# Shaping a minibinder against a Rhodococcus AraC family regulator

The target is an AraC family transcriptional regulator from Rhodococcus, possibly a single domain of it. Its binding site consists largely of strands and loops, mixing hydrophobic side chains with exposed backbone and a few charges.

Target sequence: MTFTVVKAEPCLVGGFVVPGAEPGVFGESGDLTDFTLERLRLRKIRDLMAVFTCHPRVGWSAVFGYRLDDPDDLETGDSMIRVGERYAARFVPDGPSPDLYKDLWRQVEMAEKEGVINRAYTQELAVIPERGEPVLYISVV

Starting minibinder, 81 residues: MIEYETEEGIKISLVKFKYKDKPVIFVTIRYKGKIYNALLYFDEEEDEWKVAPLTEPASEELLELIEENQEEILEKINENQ

Structure prediction before any mutation:
Amino acid sequence: MTFTVVKAEPCLVGGFVVPGAEPGVFGESGDLTDFTLERLRLRKIRDLMAVFTCHPRVGWSAVFGYRLDDPDDLETGDSMIRVGERYAARFVPDGPSPDLYKDLWRQVEMAEKEGVINRAYTQELAVIPERGEPVLYISVV
Amino acid sequence: MIEYETEEGIKISLVKFKYKDKPVIFVTIRYKGKIYNALLYFDEEEDEWKVAPLTEPASEELLELIEENQEEILEKINENQ
């Protein structure tokens, strides 16, 4: 389990809205996420990002896509979501795995269960580069 | 997806979807260089649409922008069914 608490900078993410996409859910419940990531790869978006947002009355929703430096660069048909400045636990891979992204979410689950992080349940950011390893930014209280 | 701009220069983007068989609208507002995100959902107990802000704690500016444009937002959504 490998993480550091950082003051994460704000960013914009453009892409597809995926309602009900809960972070760290796998199997049949995670199939919509896998399908959406594949659609983005077919559009030749190389460095993928996902923003998961939780609201107490609606639950989870997500935007899967790409980093936007300029809102005007949003591709036609895509949605845009702002990720705010916040304190986050930055999780990185802690060993080899056939699926580093799923293992990052396992680390997050264990860190919360062990009480070493206190999750805010606001916004979570996943960074999935074409080259290199994925990173999770998990909002903390 | 529905995109439009009001006479005041407010750029609005809407995506309608269903969550657990209930309608939800993902709203993005661009106004005066600021970007706001919210969900509109229907509260069956109060029989009205409610706003769930997704960016920063709920701001009065975001709520005012939604309230001032909610009738048009819902009309745009209904026109595209």
């Amino acid at each position: 389990m490998t993480f550091t608490v950082v003051k994460a900078e704000p960013c914009l993410v453009g892409g597809f809205v995926v309602p009900g996409a809960e972070p760290g859910v796998f199997g049949e419940s995670g199939d919509l996420t896998d399908f959406t990531l594949e659609r983005l790869r077919l559009r030749k978006i190389r460095d993928l990002m996902a923003v998961f947002t939780c609201h107490p009355r609606v639950g989870w929703s997500a935007v899967f896509g790409y980093r936007l430096d300029d809102p005007d660069d949003l591709e036609t048909g895509d949605s845009m979501i702002r990720v705010g400045e916040r304190y986050a636990a930055r999780f990185v891979p802690d060993g080899p795995s056939p699926d580093l992204y799923k293992d990052l979410w396992r680390q997050v689950e264990m860190a919360e269960k062990e009480g070493v992080i206190n999750r805010a349940y606001t916004q979570e950011l996943a960074v999935i580069p074409e080259r290199g390893e994925p990173v999770l930014y998990i909002s903390v209280v | 997806m529905i995109e439009y701009e009001t006479e005041e220069g407010i750029k609005i983007s809407l995506v309608k979807f269903k969550y657990k068989d209930k309608p939800v609208i993902f709203v993005t507002i661009r106004y005066k260089g600021k970007i706001y995100n919210a969900l509109l959902y229907f509260d069956e107990e109060e029989d009205e649409w409610k706003v769930a802000p997704l960016t920063e704690p709920a701001s009065e500016e975001l709520l005012e922008l939604i309230e001032e444009n909610q009738e048009e937002i819902l009309e745009k959504i209904n026109e595209n069914q």

The binder lays its own strands against target Ser79 to Arg82, reaching also to target Val17, Pro19, Pro71, Asp72 and the stretch from Thr53 to Val58. Each mutant is built on the current lead, the best design so far, and compared with it. All structures and outcomes here are computed predictions, untested by experiment.

## The aromatic patch and surrounding loops

Phe17Tyr/Phe26Tyr is predicted to weaken binding. Binder Phe17 rests on target Val17 and Pro19, and Phe26 on target Val17, Val63, Ser79 and Ile81. Tyr17 keeps only Pro19, and Tyr26 only Val17. This mostly nonpolar patch may accommodate a hydroxyl poorly, though either mutation could be responsible.

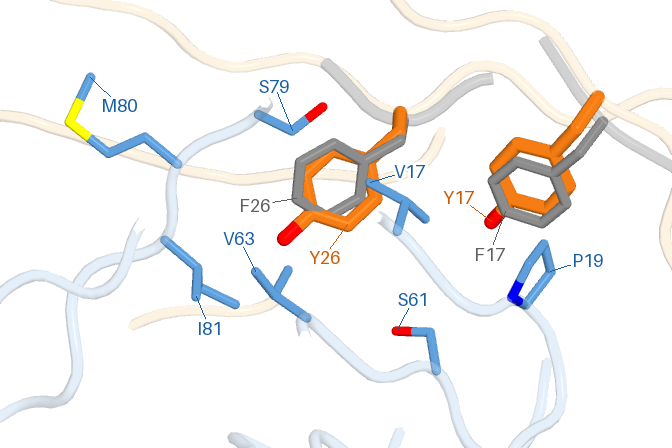
Phe17Tyr/Phe26Tyr near target Val17, Pro19, Val63 and Ile81, with old side chains gray, new ones orange and target residues blue. Each close-up shows one of several predicted models, with close polar atoms joined by dashes; the text follows the consensus of the predictions, so the two can differ.

If the binder is given Glu44Ala, it is expected to bind about as before. Neither side chain at this loop position holds a contact with the target. The salt bridge from binder Glu56 to target Arg82 disappears, suggesting that it contributes little. The current lead keeps Glu44.

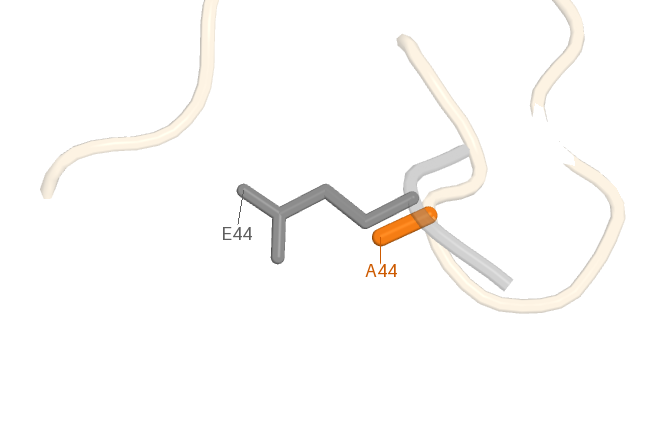
Glu44Ala, with no target residue close enough to draw.

Leu54His/Glu56Ala greatly weakens predicted binding to the target. Binder Leu54 lies against target Thr53 and Glu56 pairs with target Arg82, but the mutant cannot be placed reliably, so its contacts are unknown. Since the salt bridge seems dispensable, suspicion falls on exchanging leucine for a polar ring, although the pair does not isolate it.

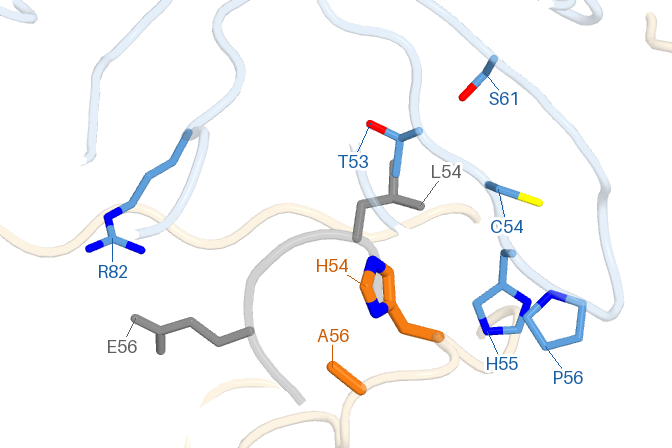
Leu54His/Glu56Ala laid onto the earlier design's pose, near target Thr53, His55 and Arg82.

Met1Gln/Lys18Phe has essentially no effect on predicted binding and is not kept. Binder Met1 lies along target Gly77, Asp78 and Ser79. Glutamine still touches Gly77 and hydrogen bonds to Ser79 and the Asp78 backbone, apparently an even trade. Binder Lys18 only grazes target Pro19, and phenylalanine finds no lasting partner.

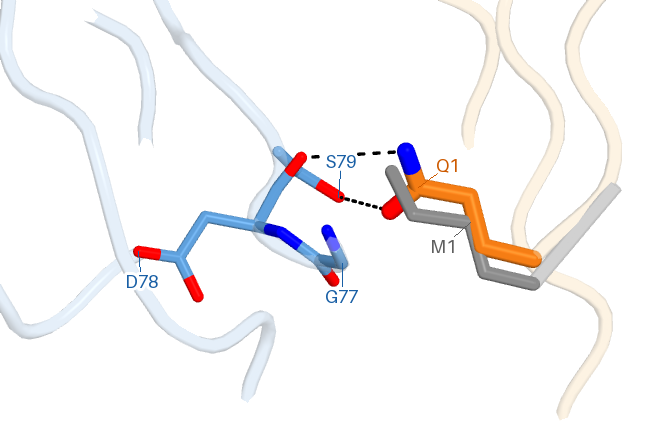
Met1Gln beside target Gly77, Asp78 and Ser79.

Given Phe17Ile/Phe26Tyr, the binder is expected to bind the target worse. Binder Ile17 keeps target Pro19 but loses Val17. Tyr26 gains a hydrogen bond to the backbone of target Met80 while giving up Val63, Ser79 and Ile81. Both mutants containing Tyr26 lose that packing, which points toward phenylalanine here, though both also alter position 17.

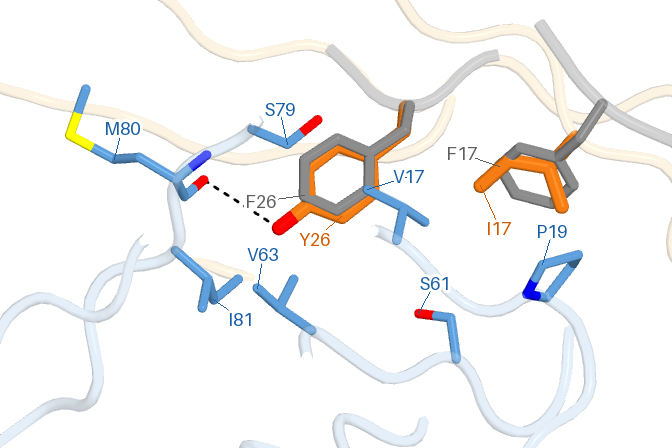
Phe17Ile/Phe26Tyr among target Val17, Pro19, Val63, Met80 and Ile81.

## The central strands and the helix

Leu39Phe/Thr55Glu strengthens predicted binding to the target and becomes the current lead. Binder Leu39 touches target Val58, whereas the larger phenylalanine spans both Val58 and Thr53. Binder Thr55 simply rests against target Arg82, whereas glutamate forms a salt bridge with it. Wider packing and charge pairing could both contribute. The neighbours also shift: binder Phe17 trades target Val17 for Val58, Tyr19 trades target Gly20 for Arg57 and Gly59, and Phe26 loses target Val63.

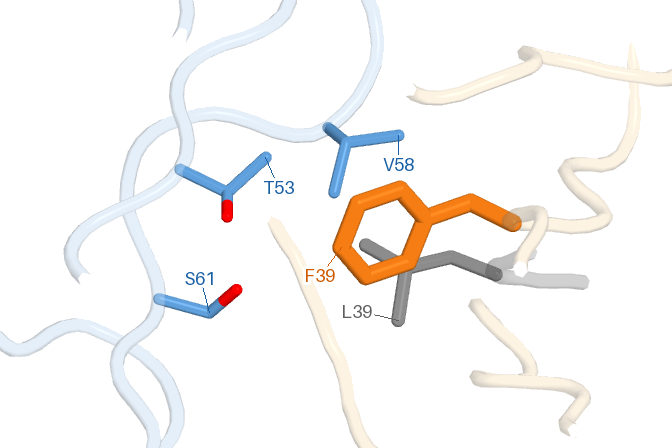
Leu39Phe beside target Thr53, Val58 and Ser61.

Phe26Trp/Ala52Val is predicted to weaken binding severely. In the current lead, binder Phe26 sits on target Val17 and Ile81, and Ala52 on target His55. The mutant has no trustworthy bound arrangement. Both mutations add bulk where the surfaces already meet, so crowding at either is plausible.

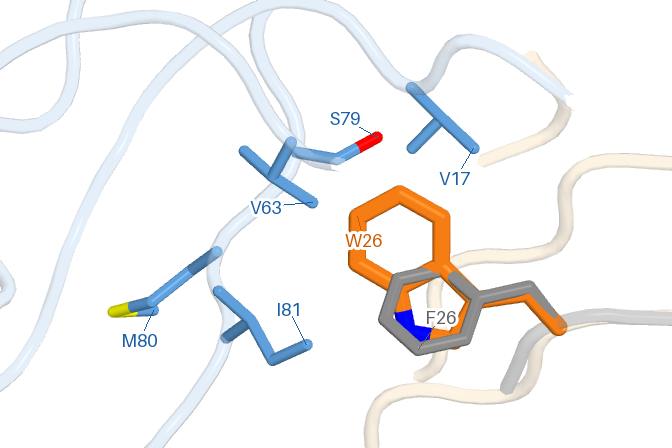
Phe26Trp laid onto the earlier design's pose, near target Val17, Val63 and Ile81.

If the binder is given Glu67Ser, its predicted binding stays about the same. This position lies in the binder's helix, where neither residue engages the target steadily, and Glu67 stays.

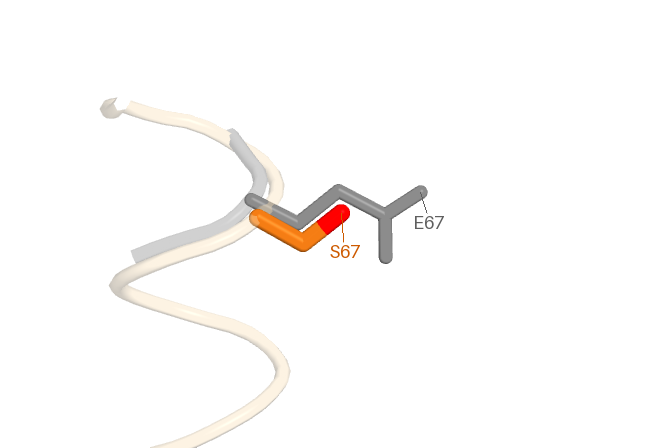
Glu67Ser, with no target residue near enough to show.

## Around target Arg82 and Asp78

Leu54Gln weakens predicted binding to the target. Binder Leu54 packs against target Thr53 and Ile81 in the current lead. Glutamine leaves both, instead touching target Gln123 and hydrogen bonding to it and to the Arg82 backbone. Such bonds must compete with water, and here they apparently fail to repay the lost nonpolar packing.

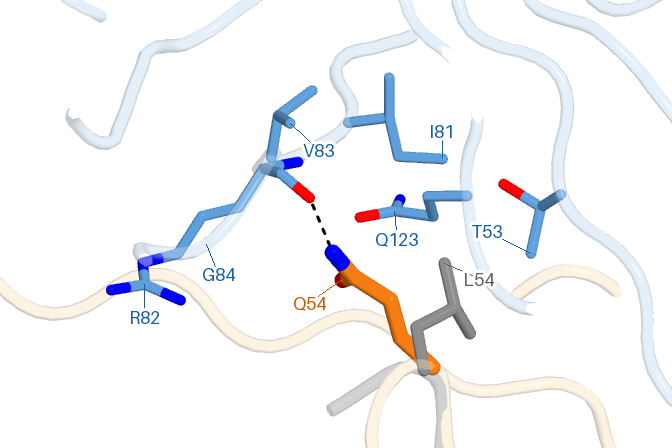
Leu54Gln near target Thr53, Ile81, Arg82 and Gln123.

Asn37Leu/Leu54Gly is predicted to weaken binding sharply. Binder Asn37, on strand 4, hydrogen bonds to the backbone of target Met80 and Arg82 and touches Ile81. A leucine side chain cannot make those bonds, and glycine at 54 removes the side chain covering target Thr53 and Ile81. The mutant's placement is too uncertain to read, and either loss could matter.

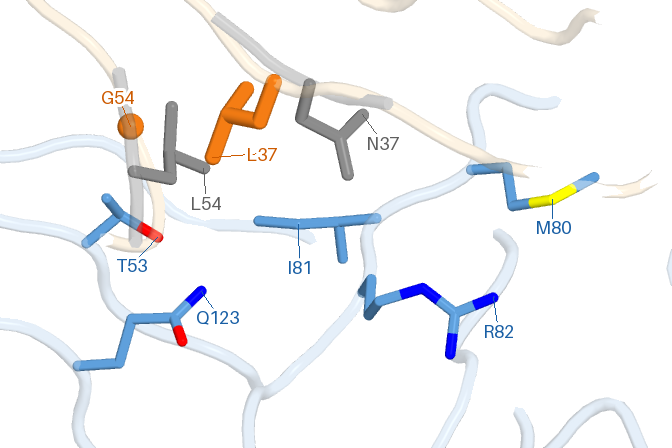
Asn37Leu/Leu54Gly near target Thr53, Met80, Ile81 and Arg82.

With Arg30Leu/Glu55Asp, the binder is expected to bind the target worse. Binder Arg30, on strand 3, lies against target Pro71 and forms a salt bridge with Asp72. Leucine loses the charge and only brushes Pro71. Binder Asp55 still pairs with target Arg82, so the contacts implicate position 30.

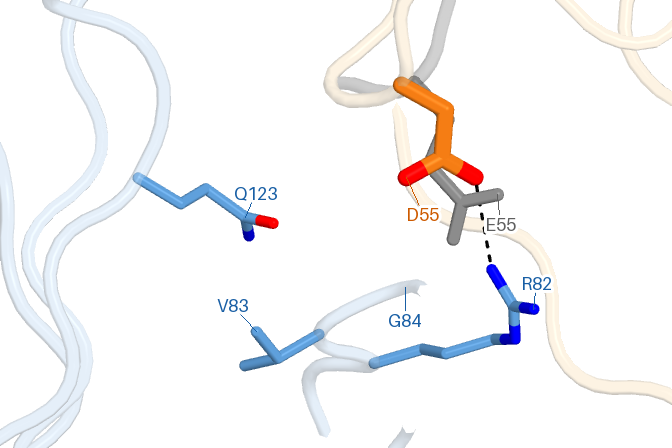
Glu55Asp, from Arg30Leu/Glu55Asp, near target Arg82, Gly84 and Gln123.

Glu55Asp alone leaves predicted binding to the target about unchanged. The shorter acid preserves the salt bridge with target Arg82, so either length seems to serve. This also singles out Arg30Leu as the likely cause of the previous loss. The current lead retains Glu55.

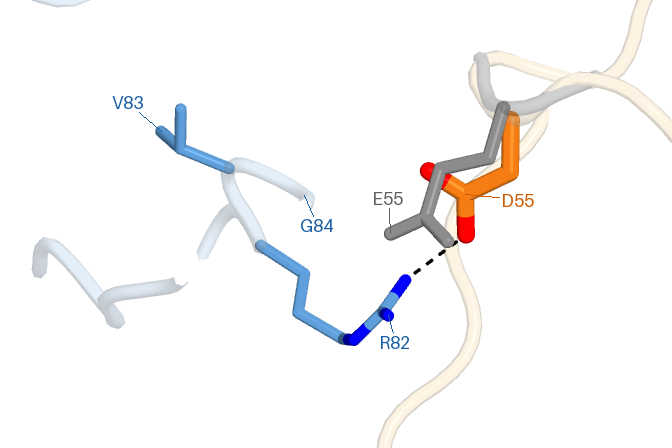
Glu55Asp beside target Arg82, Val83 and Gly84.

Glu3Arg/Val15Thr weakens modelled binding. Binder Glu3, on strand 1, scarcely reaches target Asp78, while arginine hydrogen bonds to its backbone. On strand 2, binder Val15 packs against target Val17, but threonine loses that contact and merely skims target Ser79. A hydroxyl in this nonpolar patch may cost more than the new bond returns, though the two effects are not separated.

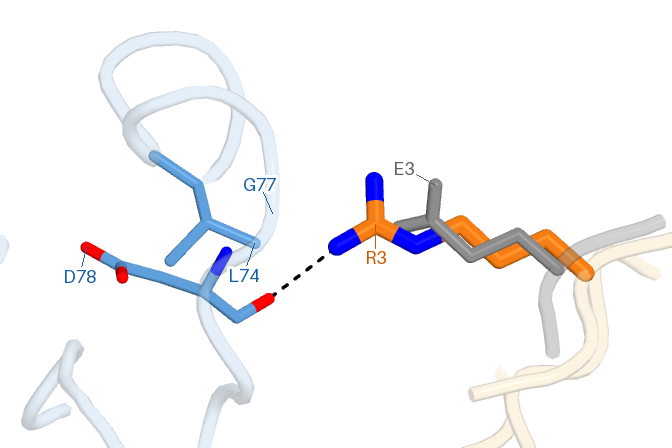
Glu3Arg near target Leu74, Gly77 and Asp78.

If the binder is given Glu3Asp/Glu55Asn, it is predicted to bind less well. Binder Asp3 loses an already marginal contact with target Asp78. Neutral Asn55 replaces the salt bridge to target Arg82 with a hydrogen bond to its backbone, while binder Phe39 loses target Thr53 and Leu54 loses target Ile81. Since the similarly sized aspartate is tolerated at 55, the missing charge is the likelier explanation.

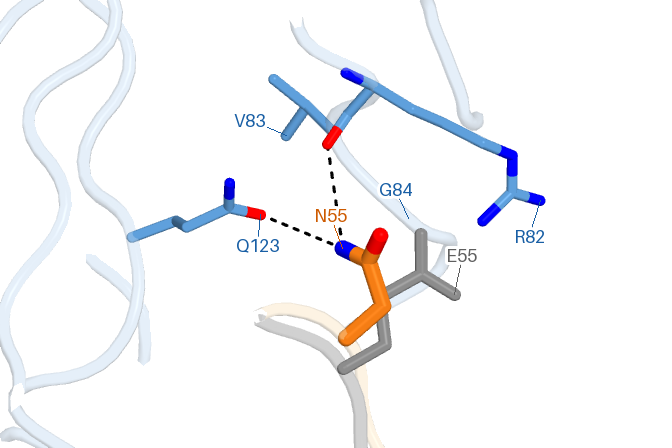
Glu55Asn near target Arg82, Gly84 and Gln123.

## The strands facing target Leu12 and Val17

Ile35Val strengthens predicted binding to the target and joins the current lead. On binder strand 4, both side chains touch target Leu12, Pro71 and Met80, so their own contacts do not explain the gain. Nearby, binder Thr28 now packs against Met80 and Arg30 hydrogen bonds to the Pro71 backbone. The smaller valine may let its neighbours settle closer.

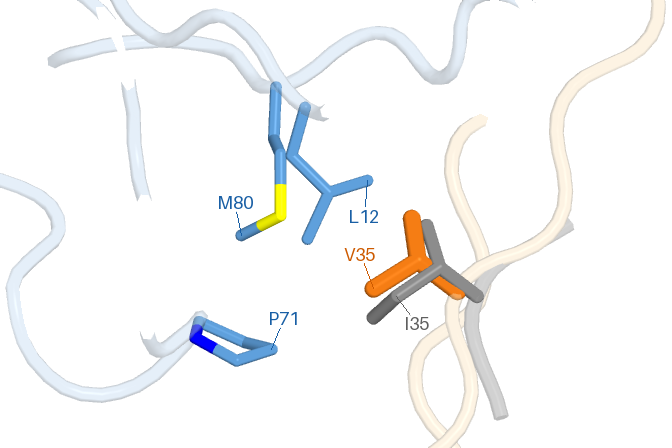
Ile35Val against target Leu12, Pro71 and Met80.

Phe17Trp/Ser59Ala is predicted to improve binding, and both mutations are carried forward. Binder Phe17 touches target Pro19 and Val58, whereas tryptophan covers target Val17, Pro19 and Ser61. Binder position 59, in a loop, has no stable contact before or after. The broader ring is therefore the more plausible contributor, although it is not tested alone.

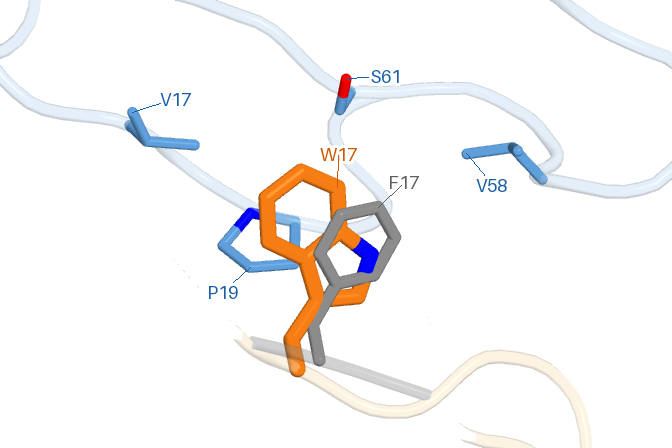
Phe17Trp among target Val17, Pro19, Val58 and Ser61.

Given Lys16Pro, the binder is expected to bind much as it already does. Neither residue at this strand 2 position makes a persistent target contact. Proline often disrupts strands, so the neutral result says little about its effect on folding. Lys16 stays.

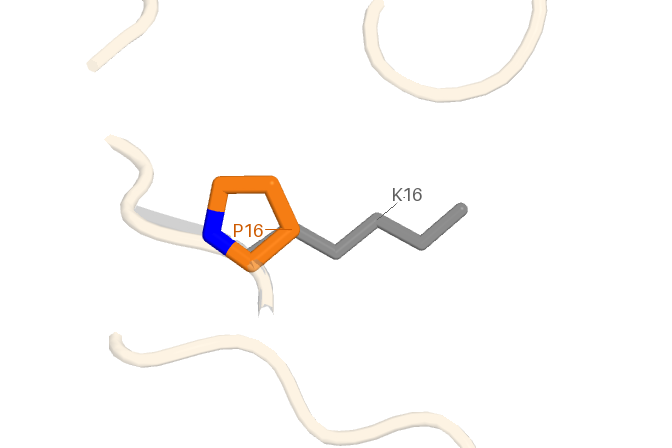
Lys16Pro, with no target residue within drawing range.

## The whole interface

The best design carries Phe17Trp/Ile35Val/Leu39Phe/Thr55Glu/Ser59Ala. It is predicted to bind far better than the starting design, and its interface is modelled with confidence.

Final sequence: MIEYETEEGIKISLVKWKYKDKPVIFVTIRYKGKVYNAFLYFDEEEDEWKVAPLEEPAAEELLELIEENQEEILEKINENQ

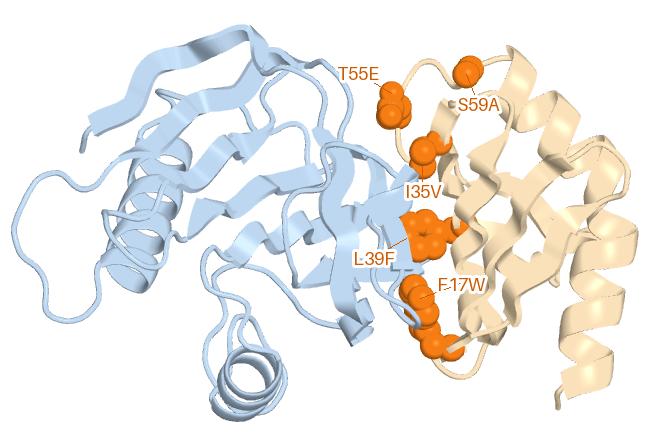
The final complex, with the target pale blue, the binder pale orange and side chains that differ from the start as orange spheres.

The predictions favor a broad nonpolar face on the binder. Trp17 and Phe26 cover the target's Val17, Pro19 and Ile81 patch, while Phe39 and Leu54 share target Thr53. Binder Tyr19, Val24 and Tyr41 line the target's Arg57 to Gly59 stretch. Compact side chains appear to suit binder position 35, where valine outdoes isoleucine, and perhaps 52, where alanine meets target His55.

They also favor well-matched polar partners around that face. Binder Thr28 and Asn37 hydrogen bond to the target backbone, Arg30 pairs with target Asp72, and either acid at 55 pairs with target Arg82. Binder Asp43 adds a salt bridge to target Arg57, though its contribution is untested.

The predictions argue against trading nonpolar packing for hydrogen bonds, most directly at binder position 54. With less certainty, because the evidence comes from paired mutations, they also discourage hydroxyls at 15, 17 and 26, extra bulk at 26 and 52, removing the Asn37 amide, and neutralizing the charge at 30 or 55.